# Editing an antibody Fv against a gamma-butyrobetaine hydroxylase-like domain

The target is a bacterial gamma-butyrobetaine hydroxylase-like N-terminal domain-containing protein.

Target sequence: MTVAFQSGESFTFPAEYLRVMSPSAEVQGHSPLDRKTVGGKRSVGIVDLEQVGNYALKIIFDDQHDTGMYTWDLLYQLGRDHDALWAEYLGELEAKGLSRDVPGQA

Starting Fv, with VH and VL each numbered sequentially: VH: QVQLVQSGAEVKKPGASVKVSCKASGYTFTDYNINWMRQAPGQGLEWMGWIVTKRGKAKYADKFQGRVTFTLDTSISTAYMELSRLRSDDTAVYYCARHDSDNRVADYWGQGTLVTVSS VL: DVVMTQSPLSLPVTLGQPASISCRSSQSLLDIDGDTGLHWYLQKPGQSPQLLIYKVSNRFSGVPDRFSGSGSGTDFTLKISRVEAEDVGVYYCMQMTYVPSTFGQGTKLEIK

Predicted structure:
Amino acid sequence: MTVAFQSGESFTFPAEYLRVMSPSAEVQGHSPLDRKTVGGKRSVGIVDLEQVGNYALKIIFDDQHDTGMYTWDLLYQLGRDHDALWAEYLGELEAKGLSRDVPGQA
Amino acid sequence: QVQLVQSGAEVKKPGASVKVSCKASGYTFTDYNINWMRQAPGQGLEWMGWIVTKRGKAKYADKFQGRVTFTLDTSISTAYMELSRLRSDDTAVYYCARHDSDNRVADYWGQGTLVTVSS
Amino acid sequence: DVVMTQSPLSLPVTLGQPASISCRSSQSLLDIDGDTGLHWYLQKPGQSPQLLIYKVSNRFSGVPDRFSGSGSGTDFTLKISRVEAEDVGVYYCMQMTYVPSTFGQGTKLEIK
Repeated sequence: MTVAFQSGESFTFPAEYLRVMSPSAEVQGHSPLDRKTVGGKRSVGIVDLEQVGNYALKIIFDDQHDTGMYTWDLLYQLGRDHDALWAEYLGELEAKGLSRDVPGQA
Repeated sequence: QVQLVQSGAEVKKPGASVKVSCKASGYTFTDYNINWMRQAPGQGLEWMGWIVTKRGKAKYADKFQGRVTFTLDTSISTAYMELSRLRSDDTAVYYCARHDSDNRVADYWGQGTLVTVSS
Repeated sequence: DVVMTQSPLSLPVTLGQPASISCRSSQSLLDIDGDTGLHWYLQKPGQSPQLLIYKVSNRFSGVPDRFSGSGSGTDFTLKISRVEAEDVGVYYCMQMTYVPSTFGQGTKLEIK
């Protein structure tokens, strides 16, 4: 998914990145850094997008996760900080003995 | 009262196609997505994929990709599953189920449709 | 694919006695929102599956309180505190945290 902002910046978001940084309904107002570390999402895709008002995007993933609302401010933050957040996520996977892959995936 | 009513049993030859219908009632059809499962005789359950009822976009399990198509007719609150190039190991009871996105669970199931594939 | 392993596969039980069914996943089923996509179904003879327990421990509408679920991560348990004749059938655990969604092999509960 690629999003262009009024700043002139344009970011391309891998589906896995959006999925593992997904905000939850139970964790309102928290930064992406407060997210639980979840592995096994390398092959996740986006099925659909739903606009919510004028300021958010609901992303429907192919694992049927659709409870996260991505505000444009959040998407900007995720795009701007992508390399740092991704490196931190990979480090958390390693520290917890998790993988991007589901065990036994063909 | 939520109810999913499926079309009747079918007997097909190898190489043919089958289309199973799933008519929903007792709720707003486009508020919940539809999952499809199957169960070979005397065997366990297998997930085939799902369709977004608001927009008609679908995800198929890799095993069925290229052979299965999910479609909708929202005017009659009905979902369809079409499986092509049938083989004898496609003999199964096919189920539709309503998906509760908030709890990520298939909560109400249709009665099942037996599809028999034999020479 | 996430492999779901049920134990036992056959469960003969005396009426009125407790029953316990184990389900183990090959991957943690905990998702980013704190939910665990592990569900339990009963398929009575000649019927379609019916939801008993969703997200580990939540009883679905109309399910008797003798059914309970517990567990976390990769290890989950369904318990029936007092088995009744209507509880006969095949019990399945299902995960919906990962694509593809996958089921355990089933546990056939029978009355001795």

Every structure and binding outcome described here comes from computational prediction, not from measurement.

## Round 1

The edit is V to N at position 99 of VL, in CDR-L3, and the variant is predicted to bind more tightly than the starting design. The starting Fv has no reliable placement on the target, whereas this one docks with VL N99 against target D62 and D63. An amide plausibly suits that acidic surface better than valine does. This becomes the parent.

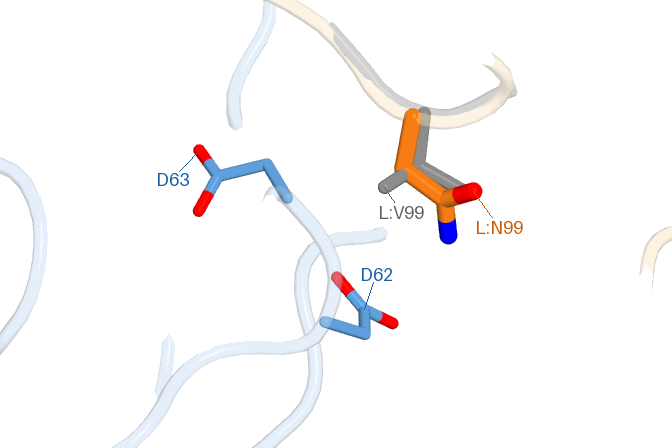
V to N at VL position 99 beside target D62 and D63, with the old side chain gray, the new one orange and target residues blue. Only one of the repeated predictions is pictured each time, with dashes for its possible hydrogen bonds; the description keeps to bonds found in a majority of the models.

## Round 2

With Q to M at position 27 of VL, in CDR-L1, the Fv is predicted to bind more tightly. The glutamine rests on target P103, while methionine also reaches G40 and V102, probably a better match for this nonpolar patch. Elsewhere, VH K59 trades its salt bridge to target D62 for contact with V47, and VL Y98 loses its hydrogen bond to the target's G39 backbone. The edit is kept.

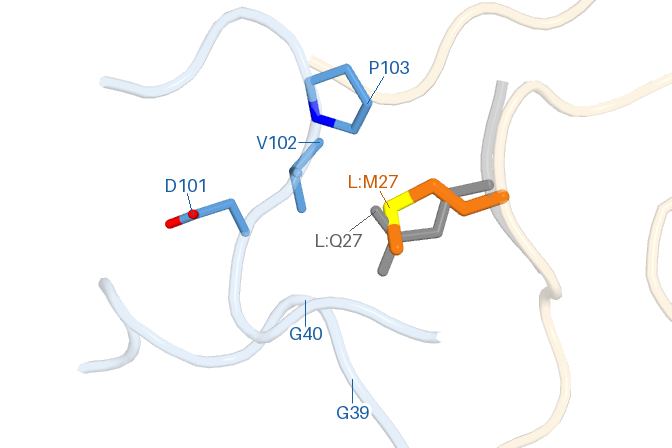
Q to M at VL position 27, with target G39, G40 and D101 to P103.

## Round 3

VL takes D to N at position 31, T to Y at position 97 and Y to Q at position 98, and is predicted to make the Fv bind far more weakly. In the parent, VL D31 in CDR-L1 pairs with target R19. In CDR-L3, the T97 backbone hydrogen-bonds to target K41, and Y98 lies against target G40 and K41. The variant has no dependable pose, so the loss cannot be assigned to any one edit. The parent stays.

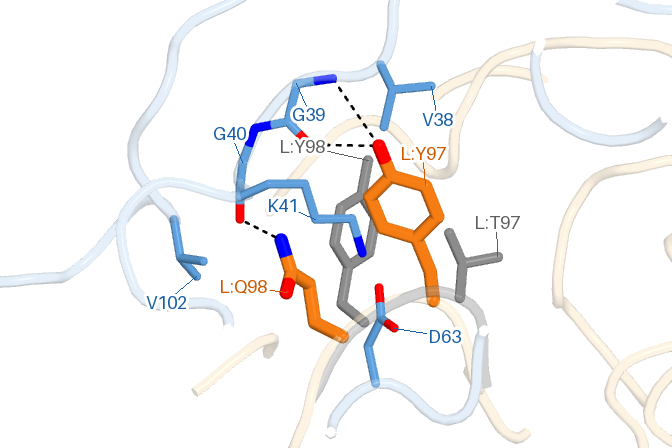
Y to Q at VL position 98 and T to Y at VL position 97, with target V38 to K41, D63 and V102.

## Round 4

I to T at position 32 of VL, in CDR-L1, gives a design predicted to bind far more weakly. The isoleucine sits against target V20, M21, S22 and R35, and its backbone pairs with that of target K36. With threonine, the model no longer settles on a complex. This parent may depend on the larger hydrophobic side chain, and it keeps it.

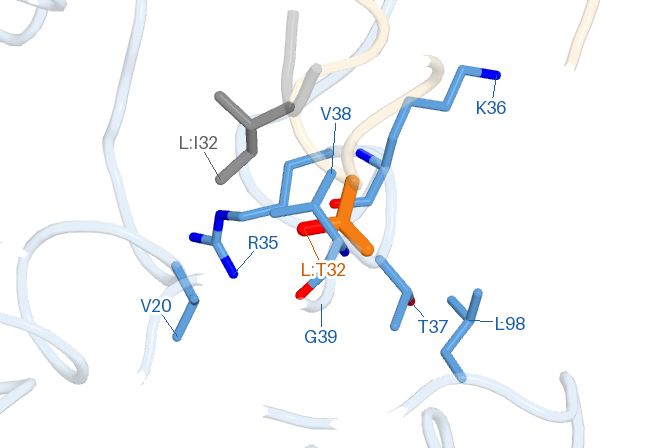
I to T at VL position 32, overlaid on the parent's pose, with target V20 and R35 to G39.

## Round 5

A to L at position 106 of VH is combined with I to T at position 32 of VL, and the result is predicted to bind much more weakly. VH A106, in CDR-H3, makes no lasting target contact, and the variant cannot be placed with confidence. Since the threonine alone causes a similar loss, we learn only that leucine does not rescue it. Neither edit is adopted here.

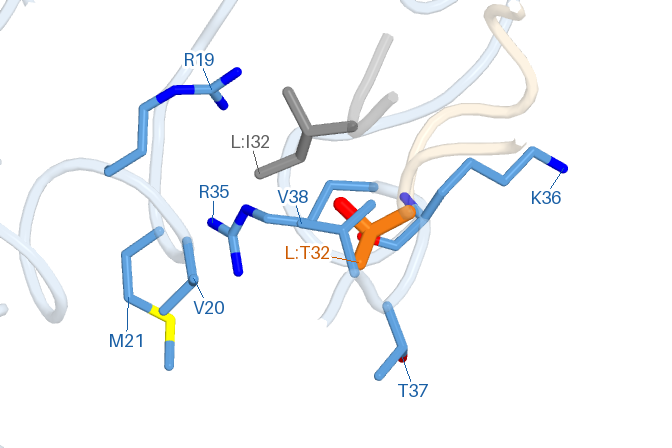
I to T at VL position 32, superposed on the parent's pose, with target R19 to M21 and R35 to V38.

## Round 6

The edits are N to S at position 35 and S to R at position 101 of VH, plus L to E at position 30 of VL. This Fv is predicted to bind far more weakly. In the parent, VH N35 in CDR-H1 hydrogen-bonds to target Q64, VH S101 in CDR-H3 to target D66, and VL L30 touches target K36. Arginine near D66 and glutamate near K36 look complementary on paper, but no convincing complex emerges to show which edit does the harm. The set is dropped.

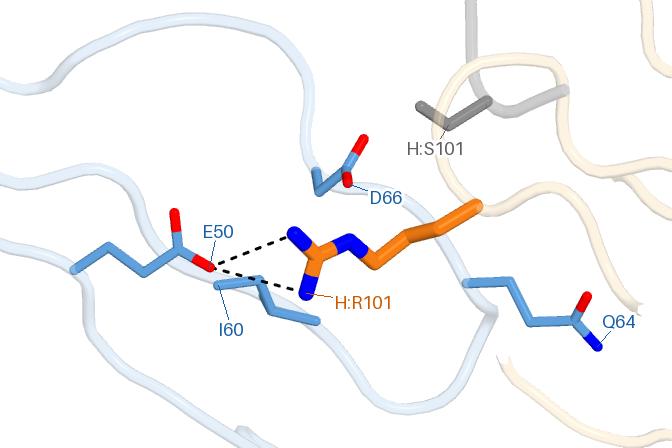
S to R at VH position 101, with target E50, I60, Q64 and D66.

## Round 7

H to K at position 99 of VH comes with I to T at position 32 and N to S at position 99 of VL. The combination is predicted to bind more tightly. Like the histidine, VH K99 in CDR-H3 lies against target Q64, but its hydrogen bond goes to that residue's backbone. VL S99 keeps contact with target D63 and lets go of D62, while VL Y98 regains its bond to target G39.

VL T32 retains target V20 and the backbone pairing with K36, exchanging M21, S22 and R35 for contact with V38 and a hydrogen bond to R19. The edit that is so costly in round 4 is thus accommodated here, presumably because one or both companions alter how the loops sit. All three are carried forward.

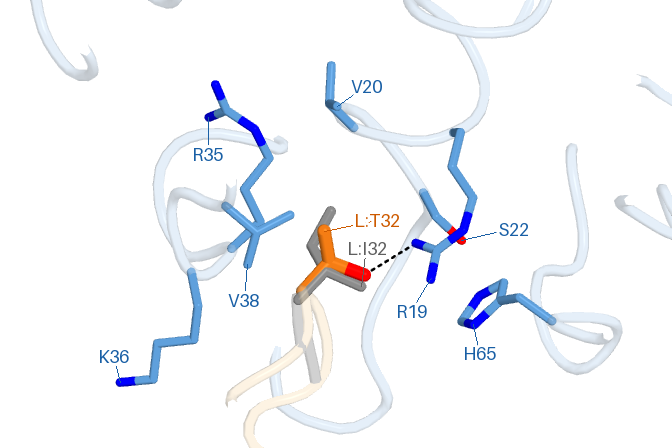
I to T at VL position 32, with target R19, V20, S22, R35, K36 and V38.

## Round 8

With R to D at position 104 of VH, and L to Y at position 30 and D to S at position 31 of VL, the design is predicted to bind much more weakly. VH R104 sits close to the like charge of target R19, yet the aspartate finds no stable partner. VL Y30 loses the leucine's contact with target K36, and VL S31 gives up the R19 salt bridge, only grazing target K36 and V38.

Hydrogen bonds from VH W50 and K99 to the target backbone also go, as does the contact of VL T32 with target V20, although VH N33 gains a bond to target D66. The lost salt bridge is a plausible contributor, but is not isolated. The parent is retained.

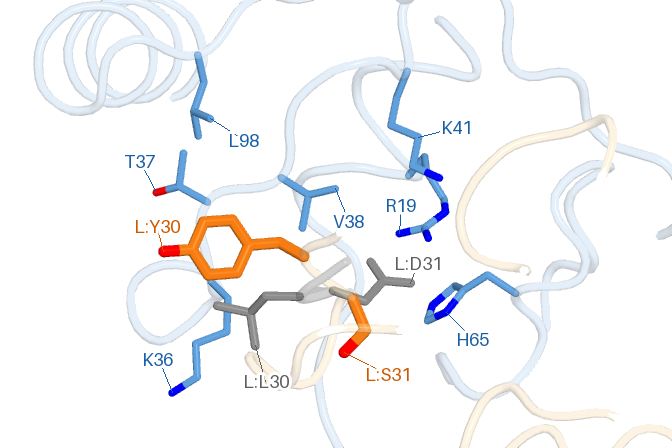
D to S at VL position 31 and L to Y at VL position 30, with target R19, K36 to V38 and K41.

## Round 9

A to L at position 106 of VH and G to P at position 37 of VL yield an Fv predicted to bind more tightly. Neither position holds a target contact before or after. Elsewhere, though, VH K99 gains a salt bridge to target D66, and VH R104 settles against target H65. The effect looks indirect: proline may stiffen the end of CDR-L1, and leucine may brace CDR-H3. The pair enters the parent, with the credit undivided.

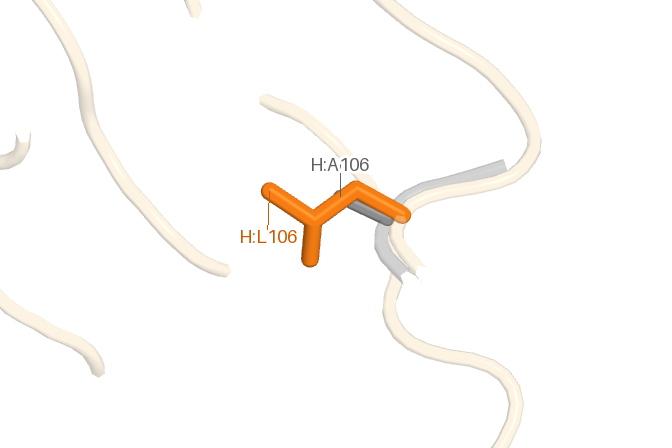
A to L at VH position 106, with no target residue near enough to draw.

## Round 10

After Y to R at position 98 of VL, the Fv is predicted to bind more weakly. Arginine preserves the hydrogen bond to the target's G39 backbone, but loses the ring's packing against G40, K41 and V102 and brings a positive charge near K41. VL D1 also loses its bond to target Q105. A new salt bridge from VL D31 to target K41 apparently does not compensate, and tyrosine stays.

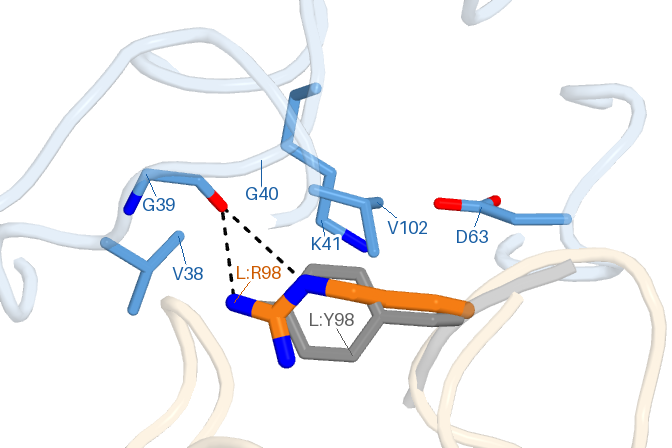
Y to R at VL position 98, with target V38 to K41, D63 and V102.

## Round 11

VH receives R to H at position 55 and K to L at position 99, and the variant is predicted to bind far more weakly. In the parent, VH R55 in CDR-H2 forms a salt bridge with target D48, and VH K99 with target D66. Removing positive charge opposite these acids probably explains why no reliable pose remains. Both edits are discarded.

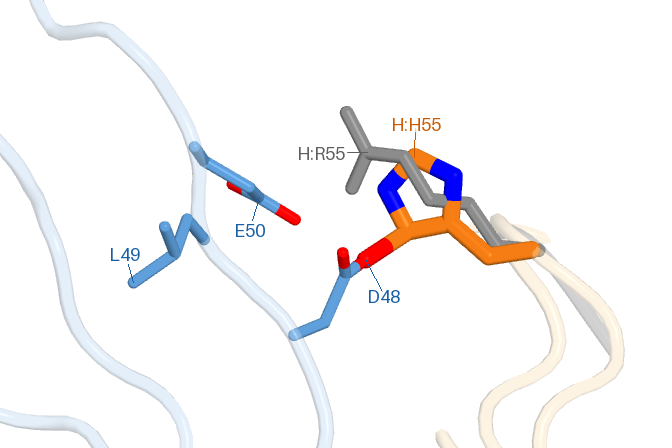
R to H at VH position 55, with target D48, L49 and E50.

## Round 12

W to N at position 50 of VH, together with T to D at position 32 of VL, gives a design predicted to bind much more weakly. VH W50, in CDR-H2, spans target I60, D62 and Q64, a surface that asparagine could hardly cover. Aspartate at VL position 32 might pair with target R19, but would put a charge beside V20 and V38. Without a trustworthy pose, either explanation is conjecture. The parent is unchanged.

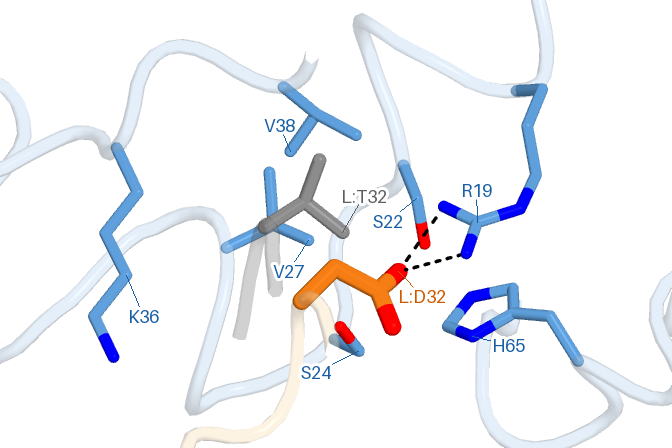
T to D at VL position 32, with target R19, S22, K36, V38 and H65.

## Round 13

The edits are D to G at position 102 of VH and Y to W at position 98 of VL, and the Fv is predicted to bind far more weakly. VH position 102 only brushes target T67 either way. VL W98 still covers target G40 and K41, but lacks the G39 hydrogen bond and the V102 contact. Bonds from VH R104 to target H65 and from VL D1 to target Q105 disappear too. The missing hydroxyl may matter, as may a floppier CDR-H3. Neither edit is kept.

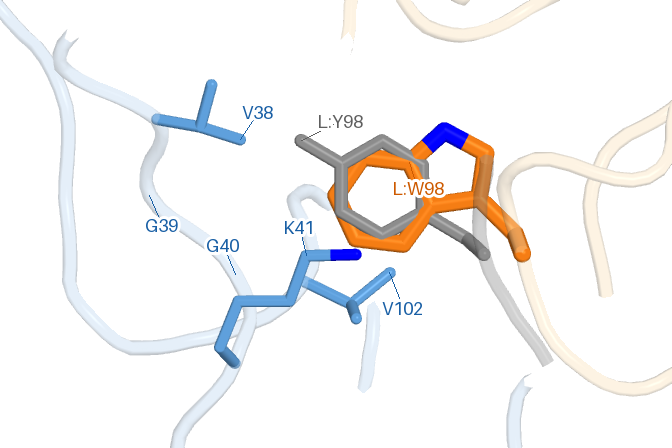
Y to W at VL position 98, with target V38 to K41 and V102.

## Round 14

S to Y at position 101 of VH joins D to F at position 31 and S to T at position 99 of VL. The variant is predicted to bind much more weakly, and it docks differently. VH position 101 leaves target D66 for E88, Y89 and E92. VL position 31 leaves target R19 for L74, and VL position 99 leaves target D63 and Q105 for Q77 and D81. Bulky rings in place of small polar groups may be incompatible with the parent's pose. The parent stands.

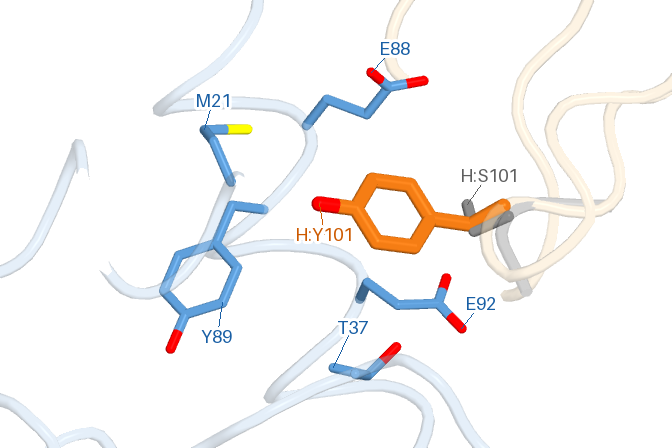
S to Y at VH position 101, with the parent laid onto the new pose, near target E88, Y89 and E92.

## Round 15

On its own, K to L at position 99 of VH is predicted to make the Fv bind far more weakly. The leucine side chain can neither hydrogen-bond to the target's Q64 backbone nor pair with D66, and no well-defined complex is found. This edit alone could account for round 11, leaving the importance of VH R55 open. Lysine is retained.

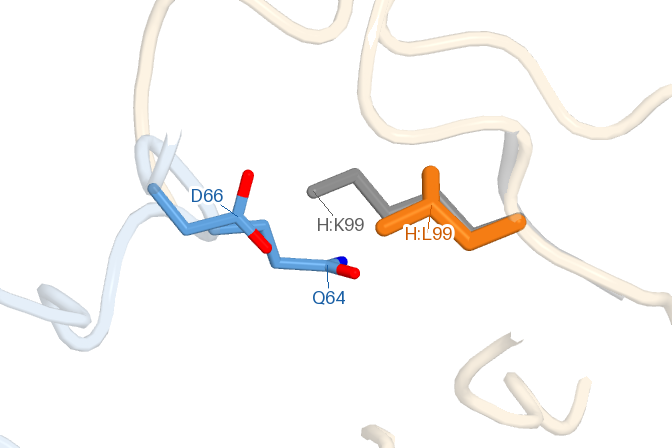
K to L at VH position 99, overlaid on the parent's pose, with target Q64 and D66.

## The resulting design and what the predictions favor

The best design is that of round 9, predicted to bind far more tightly than the start. VH carries H to K at position 99 and A to L at position 106. VL carries Q to M at position 27, I to T at position 32, G to P at position 37 and V to S at position 99.

Final sequence: VH: QVQLVQSGAEVKKPGASVKVSCKASGYTFTDYNINWMRQAPGQGLEWMGWIVTKRGKAKYADKFQGRVTFTLDTSISTAYMELSRLRSDDTAVYYCARKDSDNRVLDYWGQGTLVTVSS VL: DVVMTQSPLSLPVTLGQPASISCRSSMSLLDTDGDTPLHWYLQKPGQSPQLLIYKVSNRFSGVPDRFSGSGSGTDFTLKISRVEAEDVGVYYCMQMTYSPSTFGQGTKLEIK

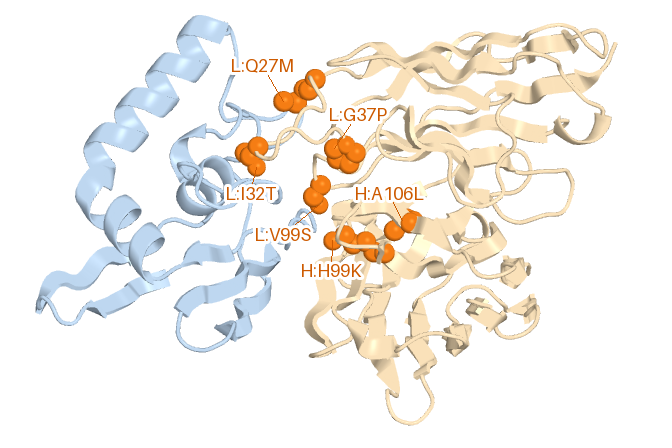
The final complex, with the target pale blue, the binder pale orange and side chains that differ from the start as orange spheres.

On VH, the predictions favor positive charge facing the target's acids: K54 to target E50, R55 and K57 to D48, K59 to D62, and K99 to D66. The evidence is most direct for K99. Alongside these, VH W50 supplies a broad ring, and the small polar N35 and S101 bond to target Q64 and D66.

On VL, they favor an acid at position 31 for target R19, methionine at 27 for target V102 and P103, and a small polar residue at 99 beside target D63. Tyrosine at 98 offers both packing and a hydrogen bond along target G39 to K41. Threonine at VL position 32 is favored only in company with the other round 7 edits, and VH L106 and VL P37 are supported only as a pair.

The predictions argue against leucine at VH position 99 and arginine at VL position 98. Every combination that replaces VL D31, VH W50 or VH S101 also fares much worse, so these are best left alone, though none is tested singly.